Biochemist: The target is ribosome-binding factor A from Chloroflexota: MPSRRIERINHLLRQEIADLLTREVKDATLHSALISITDVETSSDLRSAKVYFSVYGDEEEIKAAEAHLKRASGFLHHNLKERLDLRHTPYLEFVVDRSLARGDRIMRLMRTIEEERGHQEP

The starting minibinder is: SYEEEVYKARIAFLERMLDLGQELRRRTKAEGPDDAEEIVQQADDFIAFVREELKQYRALLKEAQQ

Computed backbone of the complex, before any changes:
């Protein structure tokens, strides 16, 4: 039940964070991963935001992405502050979105299809 | 350049992922398990994600070639 203002901020942050991760963050691990920013929940006082993300991959890939996102949080905050001209720019807490379970399952199903095609790469 | 080759490799990988996601979606719609609707939705989410990633990396490659 967030306000219309908070809903608009959540949507904006989701878009801007995804864009920053691709265009401005130079972390090799984050660039090699399949990370989706799935939701943002900004506090009513605009001081903090939970940034939910999913990783298409196994647990090891999820843990690596989480660690690298946490290390990038200060950079992301700084860039959001410059982009959005908000009176307060929320600090980011990255939270793994495990409710969808889609990363591991989808990757396993697609691997099965690839193997059925008899496609083998060195 | 090194940067160009990194982007090209990422794009090729993403193109393979897109093809596999589309095939998974197609197979699941044709003859899927009891949770086929959920798998189709997950495949659609993945396909949309990969298409957006391709758009971004293709733009990065174009910029690097200039």
């Amino acid at each position: 039940m967030p306000s219309r203002r908070i809903e608009r901020i959540n949507h904006l942050l989701r878009q801007e964070i995804a864009d920053l991760l691709t265009r401005e963050v130079k972390d090799a691990t984050l660039h090699s991963a399949l990370i989706s920013i799935t939701d943002v929940e900004t506090s009513s006082d605009l001081r903090s935001a939970k940034v939910y993300f999913s990783v298409y991959g196994d647990e090891e890939e999820i843990k690596a992405a989480e660690a690298h996102l946490k290390r990038a949080s200060g950079f992301l905050h700084h860039n959001l502050k410059e982009r959005l001209d908000l009176r307060h720019t929320p600090y980011l807490e990255f939270v793994v979105d495990r409710s969808l379970a889609r990363g591991d399952r989808i990757m396993r199903l697609m691997r099965t299809i690839e193997e059925e095609r008899g496609h083998q790469e060195p | 350049s090194y940067e160009e080759e990194v982007y090209k490799a990422r794009i090729a990988f993403l193109e393979r992922m897109l093809d596999l996601g589309q095939e998974l979606r197609r197979r699941t719609k044709a003859e899927g398990p009891d949770d086929a609707e959920e798998i189709v939705q997950q495949a659609d989410d993945f396909i949309a994600f990969v298409r957006e990633e391709l758009k971004q990396y293709r733009a990065l490659l174009k910029e690097a070639q200039q």

Structural biologist: All structures and binding effects here are computed, not measured.

Biochemist: If the binder carries p.Phe46Tyr + p.Phe49Trp + p.Gln56Lys, does predicted binding strengthen?

Structural biologist: No, it weakens greatly. In the parent, our best design so far, Phe46 and Phe49 cover a hydrophobic patch including target Leu34, Tyr56 and Met110, while Gln56 hydrogen-bonds to target Arg23. Larger aromatics may crowd the patch, but the variant cannot be placed reliably.

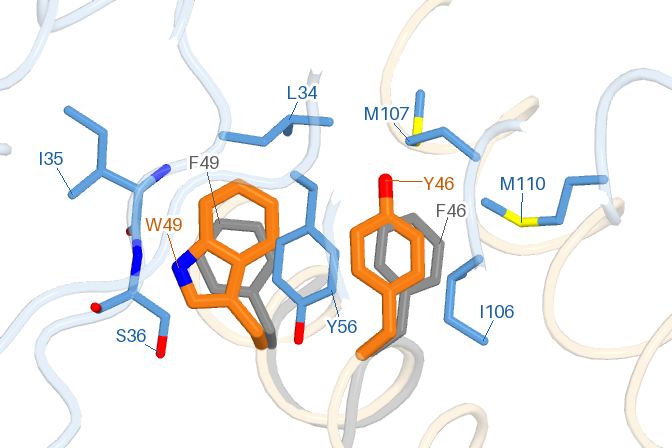
p.Phe46Tyr + p.Phe49Trp overlaid on the parent's pose near target Leu34 and Tyr56, with old side chains gray, new ones orange and target residues blue. These views use one predicted model apiece and draw its polar contacts as dashes; only those that persist from model to model count as bonds in the text.

Biochemist: Is p.Asp19Phe + p.Glu23Pro + p.Phe46Leu likely to make it stickier?

Structural biologist: No, it is predicted to be far less sticky. Binder Asp19's salt bridge to target Arg117 is sacrificed, proline may disrupt the first helix, and leucine offers target Tyr56 less surface. Without a dependable pose, these explanations are tentative.

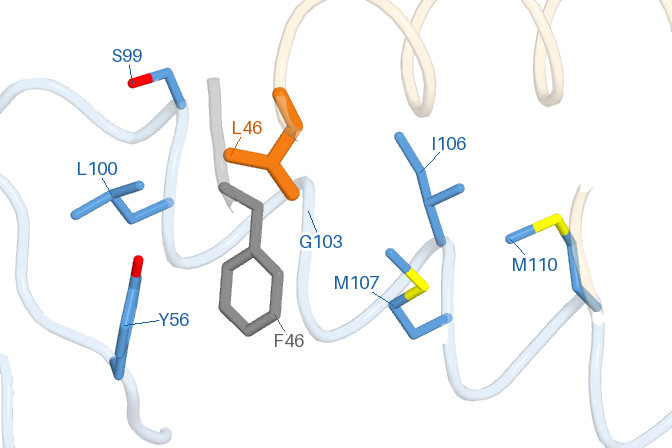
p.Phe46Leu near target Tyr56, Ile106 and Met110.

Biochemist: What is the predicted consequence of p.Arg10His + p.Gly21Phe + p.Glu23Trp?

Structural biologist: Decline, a large one. Histidine may not reach the target backbone at His31 to Ala33, where binder Arg10 hydrogen-bonds. The other changes add bulk near target Met110 and Ile113. How this variant sits is uncertain.

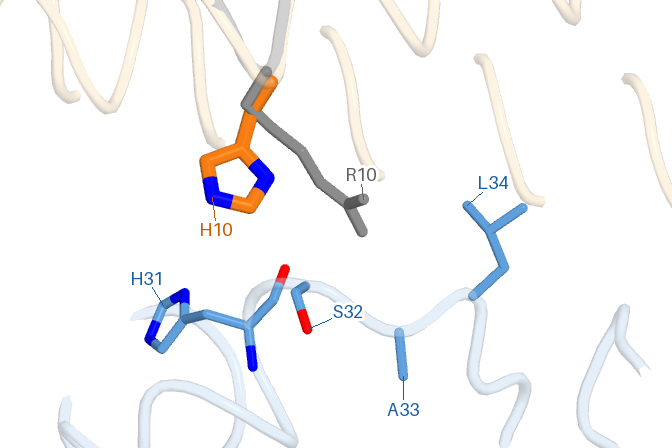
p.Arg10His overlaid on the parent's pose beside target His31 to Leu34.

Biochemist: Does p.Glu23Gln + p.Leu24Ser + p.Glu63Gln undermine what the parent does well?

Structural biologist: Yes, predicted binding suffers badly, and no trustworthy pose emerges. Binder Leu24 nestles among target Ile106, Leu109, Met110 and Ile113, a greasy surface that probably suits small, polar serine poorly. Neutralizing binder Glu63 also removes its salt bridge to target Arg23.

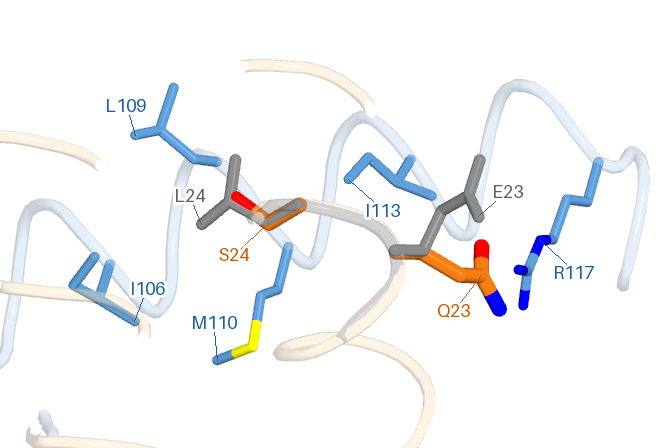
p.Leu24Ser + p.Glu23Gln overlaid on the parent's pose near target Leu109 and Ile113.

Biochemist: Would ordering p.Arg10Phe + p.Phe46Met + p.Leu60His give me a better binder?

Structural biologist: No, a worse one, by prediction. Binder Phe10 touches target His31 and Ser32 but lacks arginine's hydrogen bonds, and Met46 loses target Ile106. A new hydrogen bond from binder His60 to target Arg23 apparently cannot compensate.

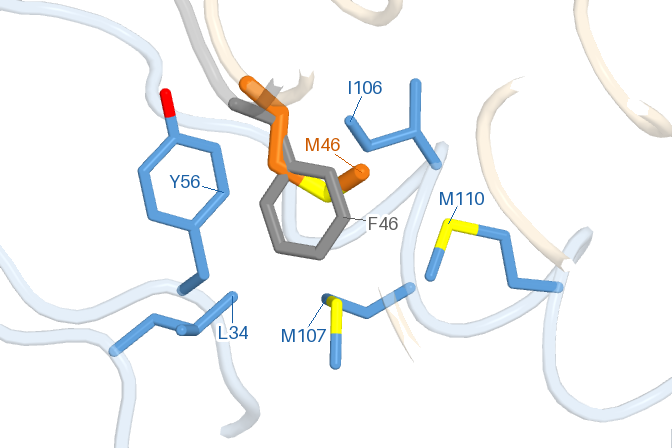
p.Phe46Met near target Tyr56, Ile106 and Met110.

Biochemist: What happens to binding with p.Phe13Tyr?

Structural biologist: It is predicted to improve, and this becomes the parent. Both rings rest against target Leu34, so the contacts don't explain why the added hydroxyl helps.

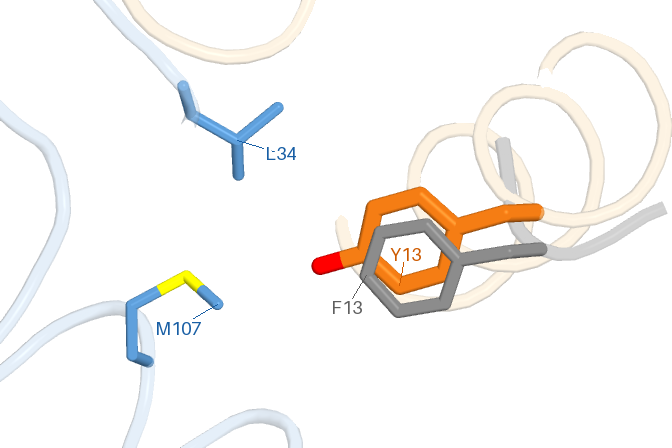
p.Phe13Tyr near target Leu34 and Met107.

Biochemist: With p.Leu14Ile + p.Arg16Leu + p.Gln56Leu, would binding get stronger?

Structural biologist: No, modelled binding stays about the same, so the parent stands. Binder Arg16's salt bridge to target Glu114 goes, as does Leu14's faint contact with target Leu34. Binder Leu56 sits more snugly against target Thr22, perhaps offsetting that.

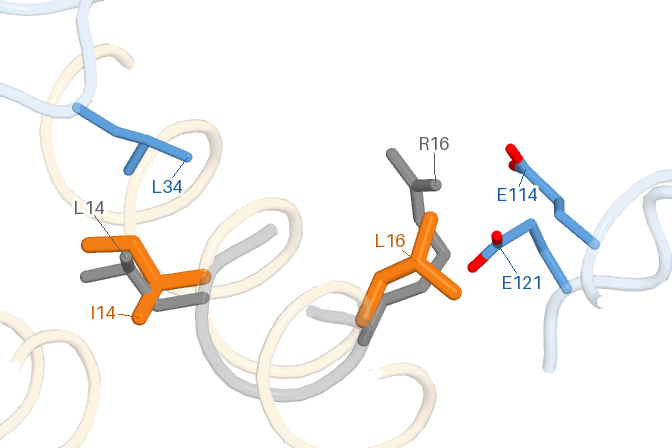
p.Arg16Leu + p.Leu14Ile near target Leu34 and Glu114.

Biochemist: Is p.Leu20Ala likely to make the binder stickier?

Structural biologist: No, it is expected to be much less sticky. Leucine spans Met110, Ile113 and Glu114 on a target helix, whereas alanine reaches only Met110. Binder Asp19's salt bridge to target Arg117 also disappears. Although binder Met17 gains contacts, this lone change suggests leucine's hydrophobic reach matters.

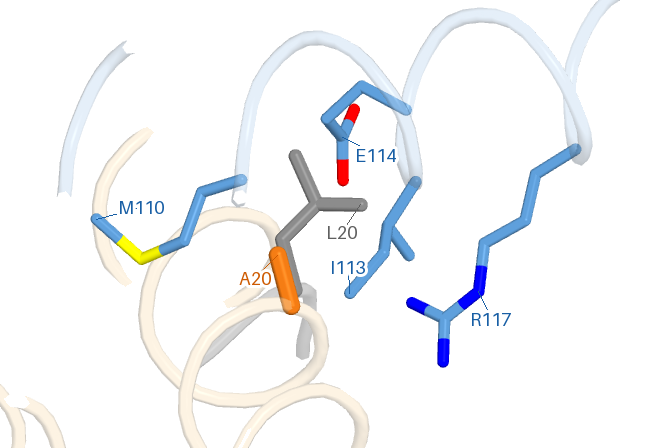
p.Leu20Ala facing target Met110, Ile113 and Glu114.

Biochemist: What verdict describes the predicted effect of p.Ala9Lys + p.Met17Lys + p.Glu53Arg?

Structural biologist: Improvement, and all three carry forward. Binder Glu53 has no steady partner, but arginine, a long hydrogen-bond donor, reaches target Thr22 and the Ala33 backbone. Both lysines only graze the target. Binder Tyr2 and Val6 gain target Val25, while binder Arg10 loses its original backbone bonds. Arg53 is a plausible contributor, but this round doesn't isolate it.

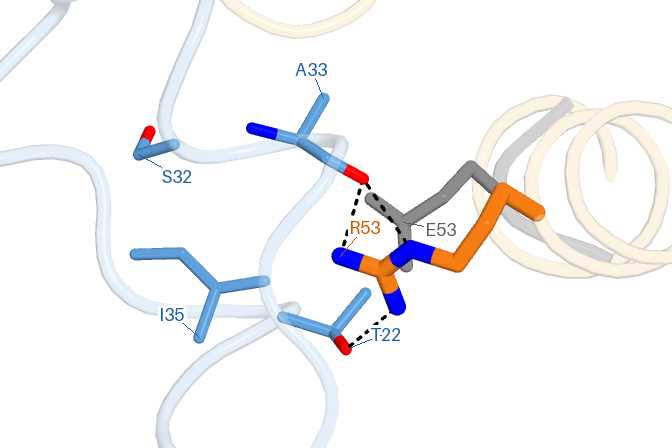
p.Glu53Arg near target Thr22 and Ala33.

Biochemist: Does p.Tyr13Phe + p.Leu24Val + p.Ile39Thr undermine this parent?

Structural biologist: No, it keeps pace in the predictions, without being adopted. Binder Phe13 loses a hydrogen bond to target His31 but adds contact with Ala33. Binder Val24 keeps most of leucine's hydrophobic partners. Binder Thr39 only brushes target Arg105, which binder Asp35 and Glu38 engage further, possibly compensating.

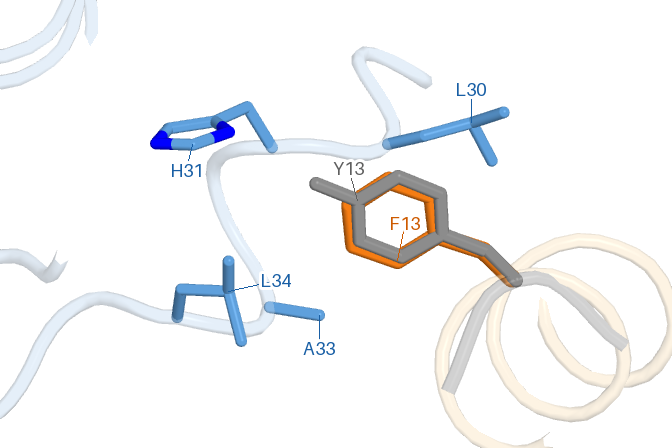
p.Tyr13Phe beside target Leu30, His31, Ala33 and Leu34.

Biochemist: Would p.Tyr7Arg + p.Leu20Tyr + p.Phe46Tyr be a better binder to order?

Structural biologist: No, it is predicted to be worse. Binder Arg7 keeps the backbone bond to target Arg23 but loses the ring's packing against Arg23 and Val25. Binder Tyr20 adds a hydrogen bond to target His119, and Tyr46 reaches target Met107, yet binder Leu24 loses target Ile113. The lost packing may outweigh the gains.

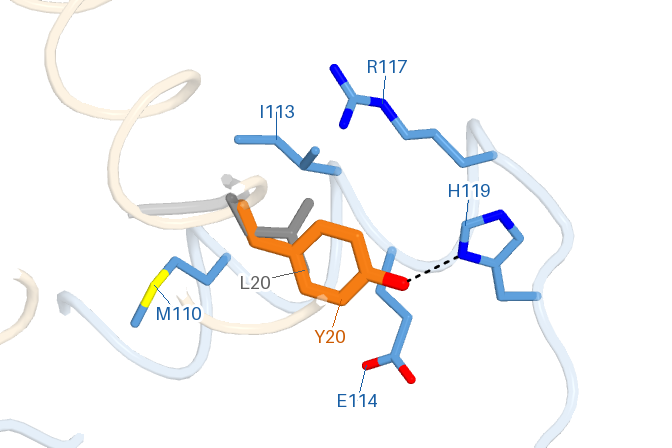
p.Leu20Tyr near target Met110, Ile113 and His119.

Biochemist: What happens if we go with p.Glu5Tyr + p.Gly21Ala + p.Gln42Glu?

Structural biologist: Computed binding improves, making this the parent. Binder Gln42 only skims target Arg105, whereas negatively charged glutamate forms a salt bridge with it. Binder Tyr5 has no steady contact and Ala21 just grazes target Met110, so charge pairing is an appealing explanation, though not an isolated one.

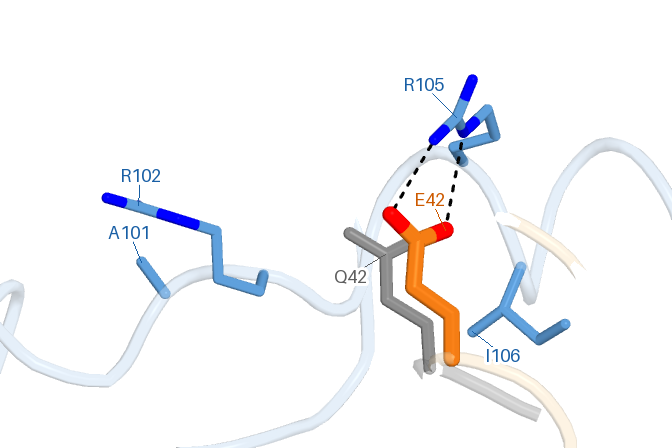
p.Gln42Glu near target Arg102 and Arg105.

Biochemist: If it carries p.Glu3Lys + p.Tyr13Phe + p.Pro33Ser, does binding strengthen?

Structural biologist: No, the prediction is about level, and the parent stays. Binder Lys3 still touches target Val25, and binder loop position 33 remains without a partner. Binder Phe13 retains target Leu30, His31 and Leu34, suggesting the hydroxyl matters less in this setting than initially.

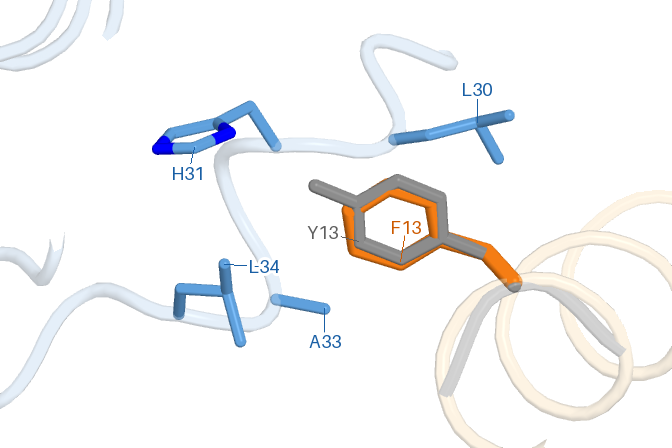
p.Tyr13Phe near target Leu30, His31 and Leu34.

Biochemist: Is p.Glu3Leu + p.Arg27Leu + p.Asp35Glu likely to be stickier?

Structural biologist: No, far less sticky, as modelled. Binder Leu27 keeps target Ile113 but cannot pair with Glu116, and binder Leu3 loses target Val25. Binder Glu35 drops the salt bridge to target Arg105 despite keeping its charge, so geometry probably matters too.

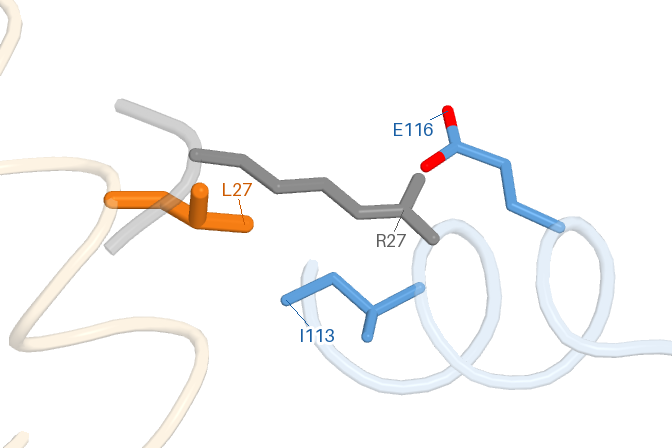
p.Arg27Leu beside target Ile113 and Glu116.

Biochemist: What binding effect is expected from p.Tyr2Trp?

Structural biologist: None, roughly, so the parent remains. The larger ring keeps target Val25, hydrogen-bonds to its backbone and reaches Ala28, while binder Glu3 loses contact there. The extra contacts apparently offer little net benefit.

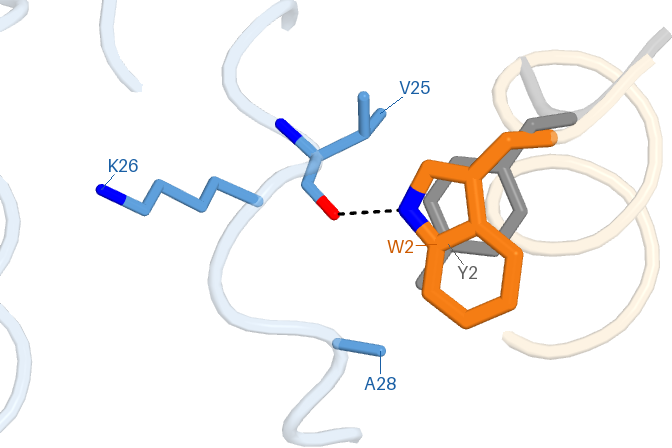
p.Tyr2Trp near target Val25 and Ala28.

Biochemist: Does p.Glu23Asp + p.Glu42Gln + p.Phe46Trp undermine the parent?

Structural biologist: Yes, predicted binding falls sharply. Binder Gln42 gives up the salt bridge to target Arg105, though Asp23 gains one to target Arg117. Binder Trp46 keeps phenylalanine's partners but may fit them less comfortably. The contacts alone don't explain so large a drop.

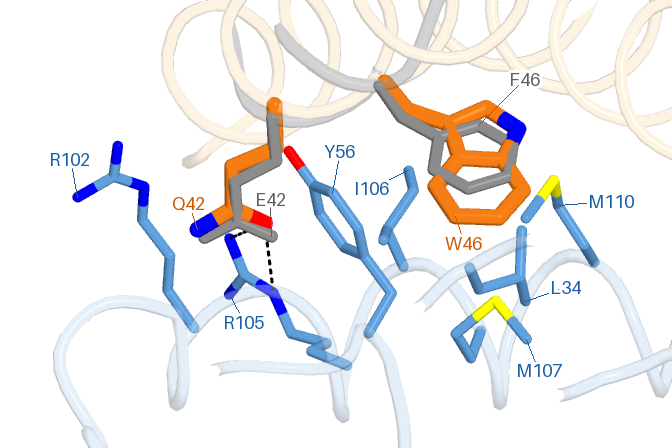
p.Phe46Trp + p.Glu42Gln near target Tyr56, Arg105 and Met110.

Biochemist: Would ordering p.Asp19Phe + p.Ala43Glu + p.Phe49Val get me a better binder?

Structural biologist: No, the prediction is far worse. Binder Val49 loses target Leu34 and Tyr56, probably being too short. Binder Phe19 cannot form the salt bridge to target Arg117, although Glu43 gains one to target Arg105. The binder also shifts, and its N-terminal residues lose contact with target Val25.

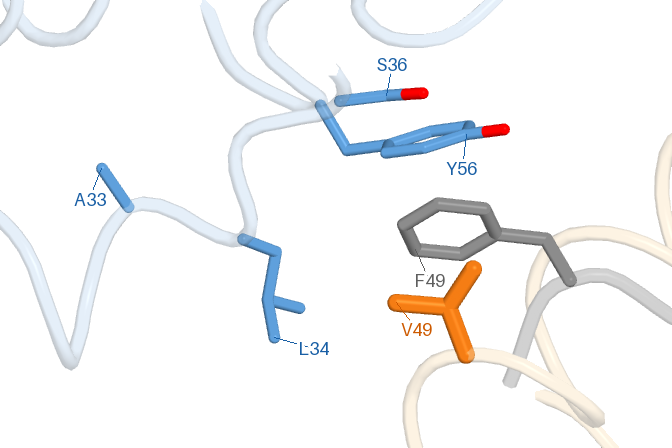
p.Phe49Val near target Leu34 and Tyr56.

Biochemist: What happens to binding with p.Arg10Tyr + p.Tyr13Leu + p.Leu60Trp?

Structural biologist: It is predicted to get much weaker. In the parent, Arg10 hydrogen-bonds to the target backbone at Glu24 and Asp27. The variant sits differently: Tyr10 and Leu13 move to target Tyr56, and Trp60 to target Arg14 and Thr38. These new contacts seem to reflect a poorer alternative fit.

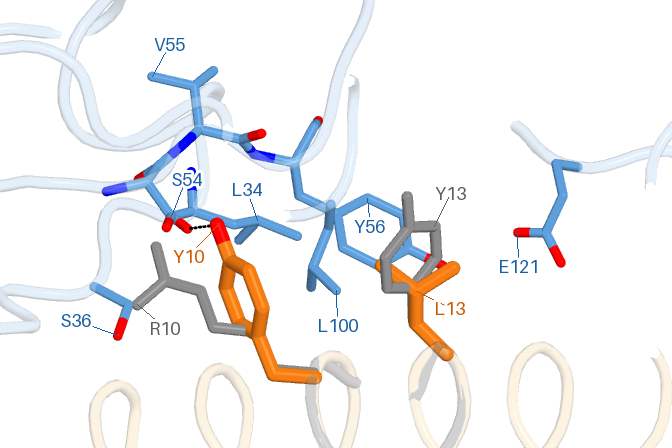
p.Arg10Tyr + p.Tyr13Leu near target Ser36, Ser54 and Tyr56, with the parent overlaid on the new pose.

Biochemist: Would p.Arg10Asn + p.Leu14Val + p.Ile39Tyr strengthen binding?

Structural biologist: No, computed binding weakens greatly. The binder's shorter Asn10 loses arginine's backbone bonds, and Val14 scarcely reaches target Ala33. Binder Tyr39 trades target Leu109 for Arg105, perhaps displacing binder Asp35, whose salt bridge disappears.

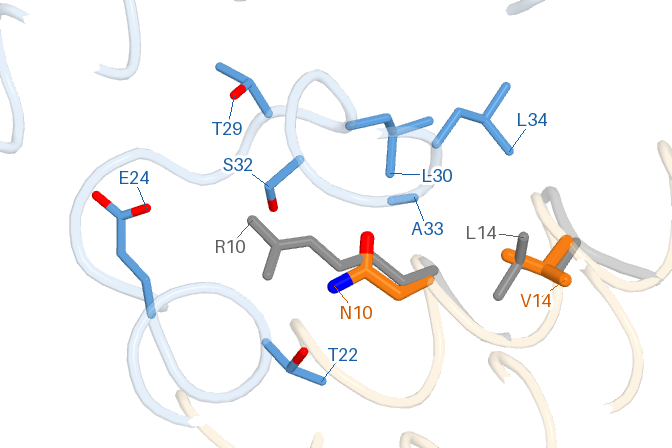
p.Arg10Asn + p.Leu14Val near target Glu24, Leu30 and Ala33.

Biochemist: Which design is best overall?

Structural biologist: The one carrying p.Glu5Tyr + p.Ala9Lys + p.Phe13Tyr + p.Met17Lys + p.Gly21Ala + p.Gln42Glu + p.Glu53Arg. It is predicted to bind far better than the start, with a confidently modelled interface.

Its sequence is: SYEEYVYKKRIAYLERKLDLAQELRRRTKAEGPDDAEEIVQEADDFIAFVRERLKQYRALLKEAQQ

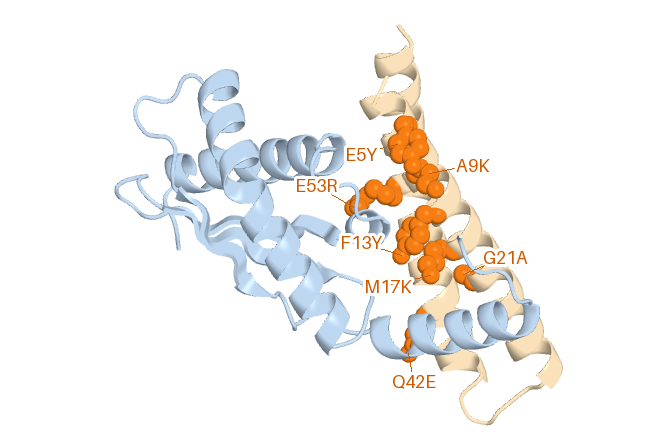
The final complex, with the target pale blue, the binder pale orange and side chains that differ from the start as orange spheres.

Biochemist: What does this target want from a binder?

Structural biologist: The predictions favor a hydrophobic center with side chains of the appropriate size. Binder Leu20 against target Met110 and Ile113 has the clearest support. Binder position 24 seems to need an aliphatic residue, and phenylalanines at 46 and 49 suit target Leu34 and Tyr56. At binder position 13, an aromatic ring is favored, with tyrosine helping initially and phenylalanine keeping pace in later combinations.

Around that center, they favor binder Arg10 and Arg53 reaching the target backbone, and binder Tyr7 lying against target Arg23 and Val25. Charges are complementary: binder Asp35, Glu38 and Glu42 surround target Arg105, while binder Asp19, Arg27 and Glu63 pair with target Arg117, Glu116 and Arg23, respectively.

They disfavor trimming binder Leu20, resizing the two phenylalanines, replacing Arg10, putting proline in the first helix or stripping those salt bridges. Apart from Leu20, these warnings come from combined changes, so each position's share remains an inference.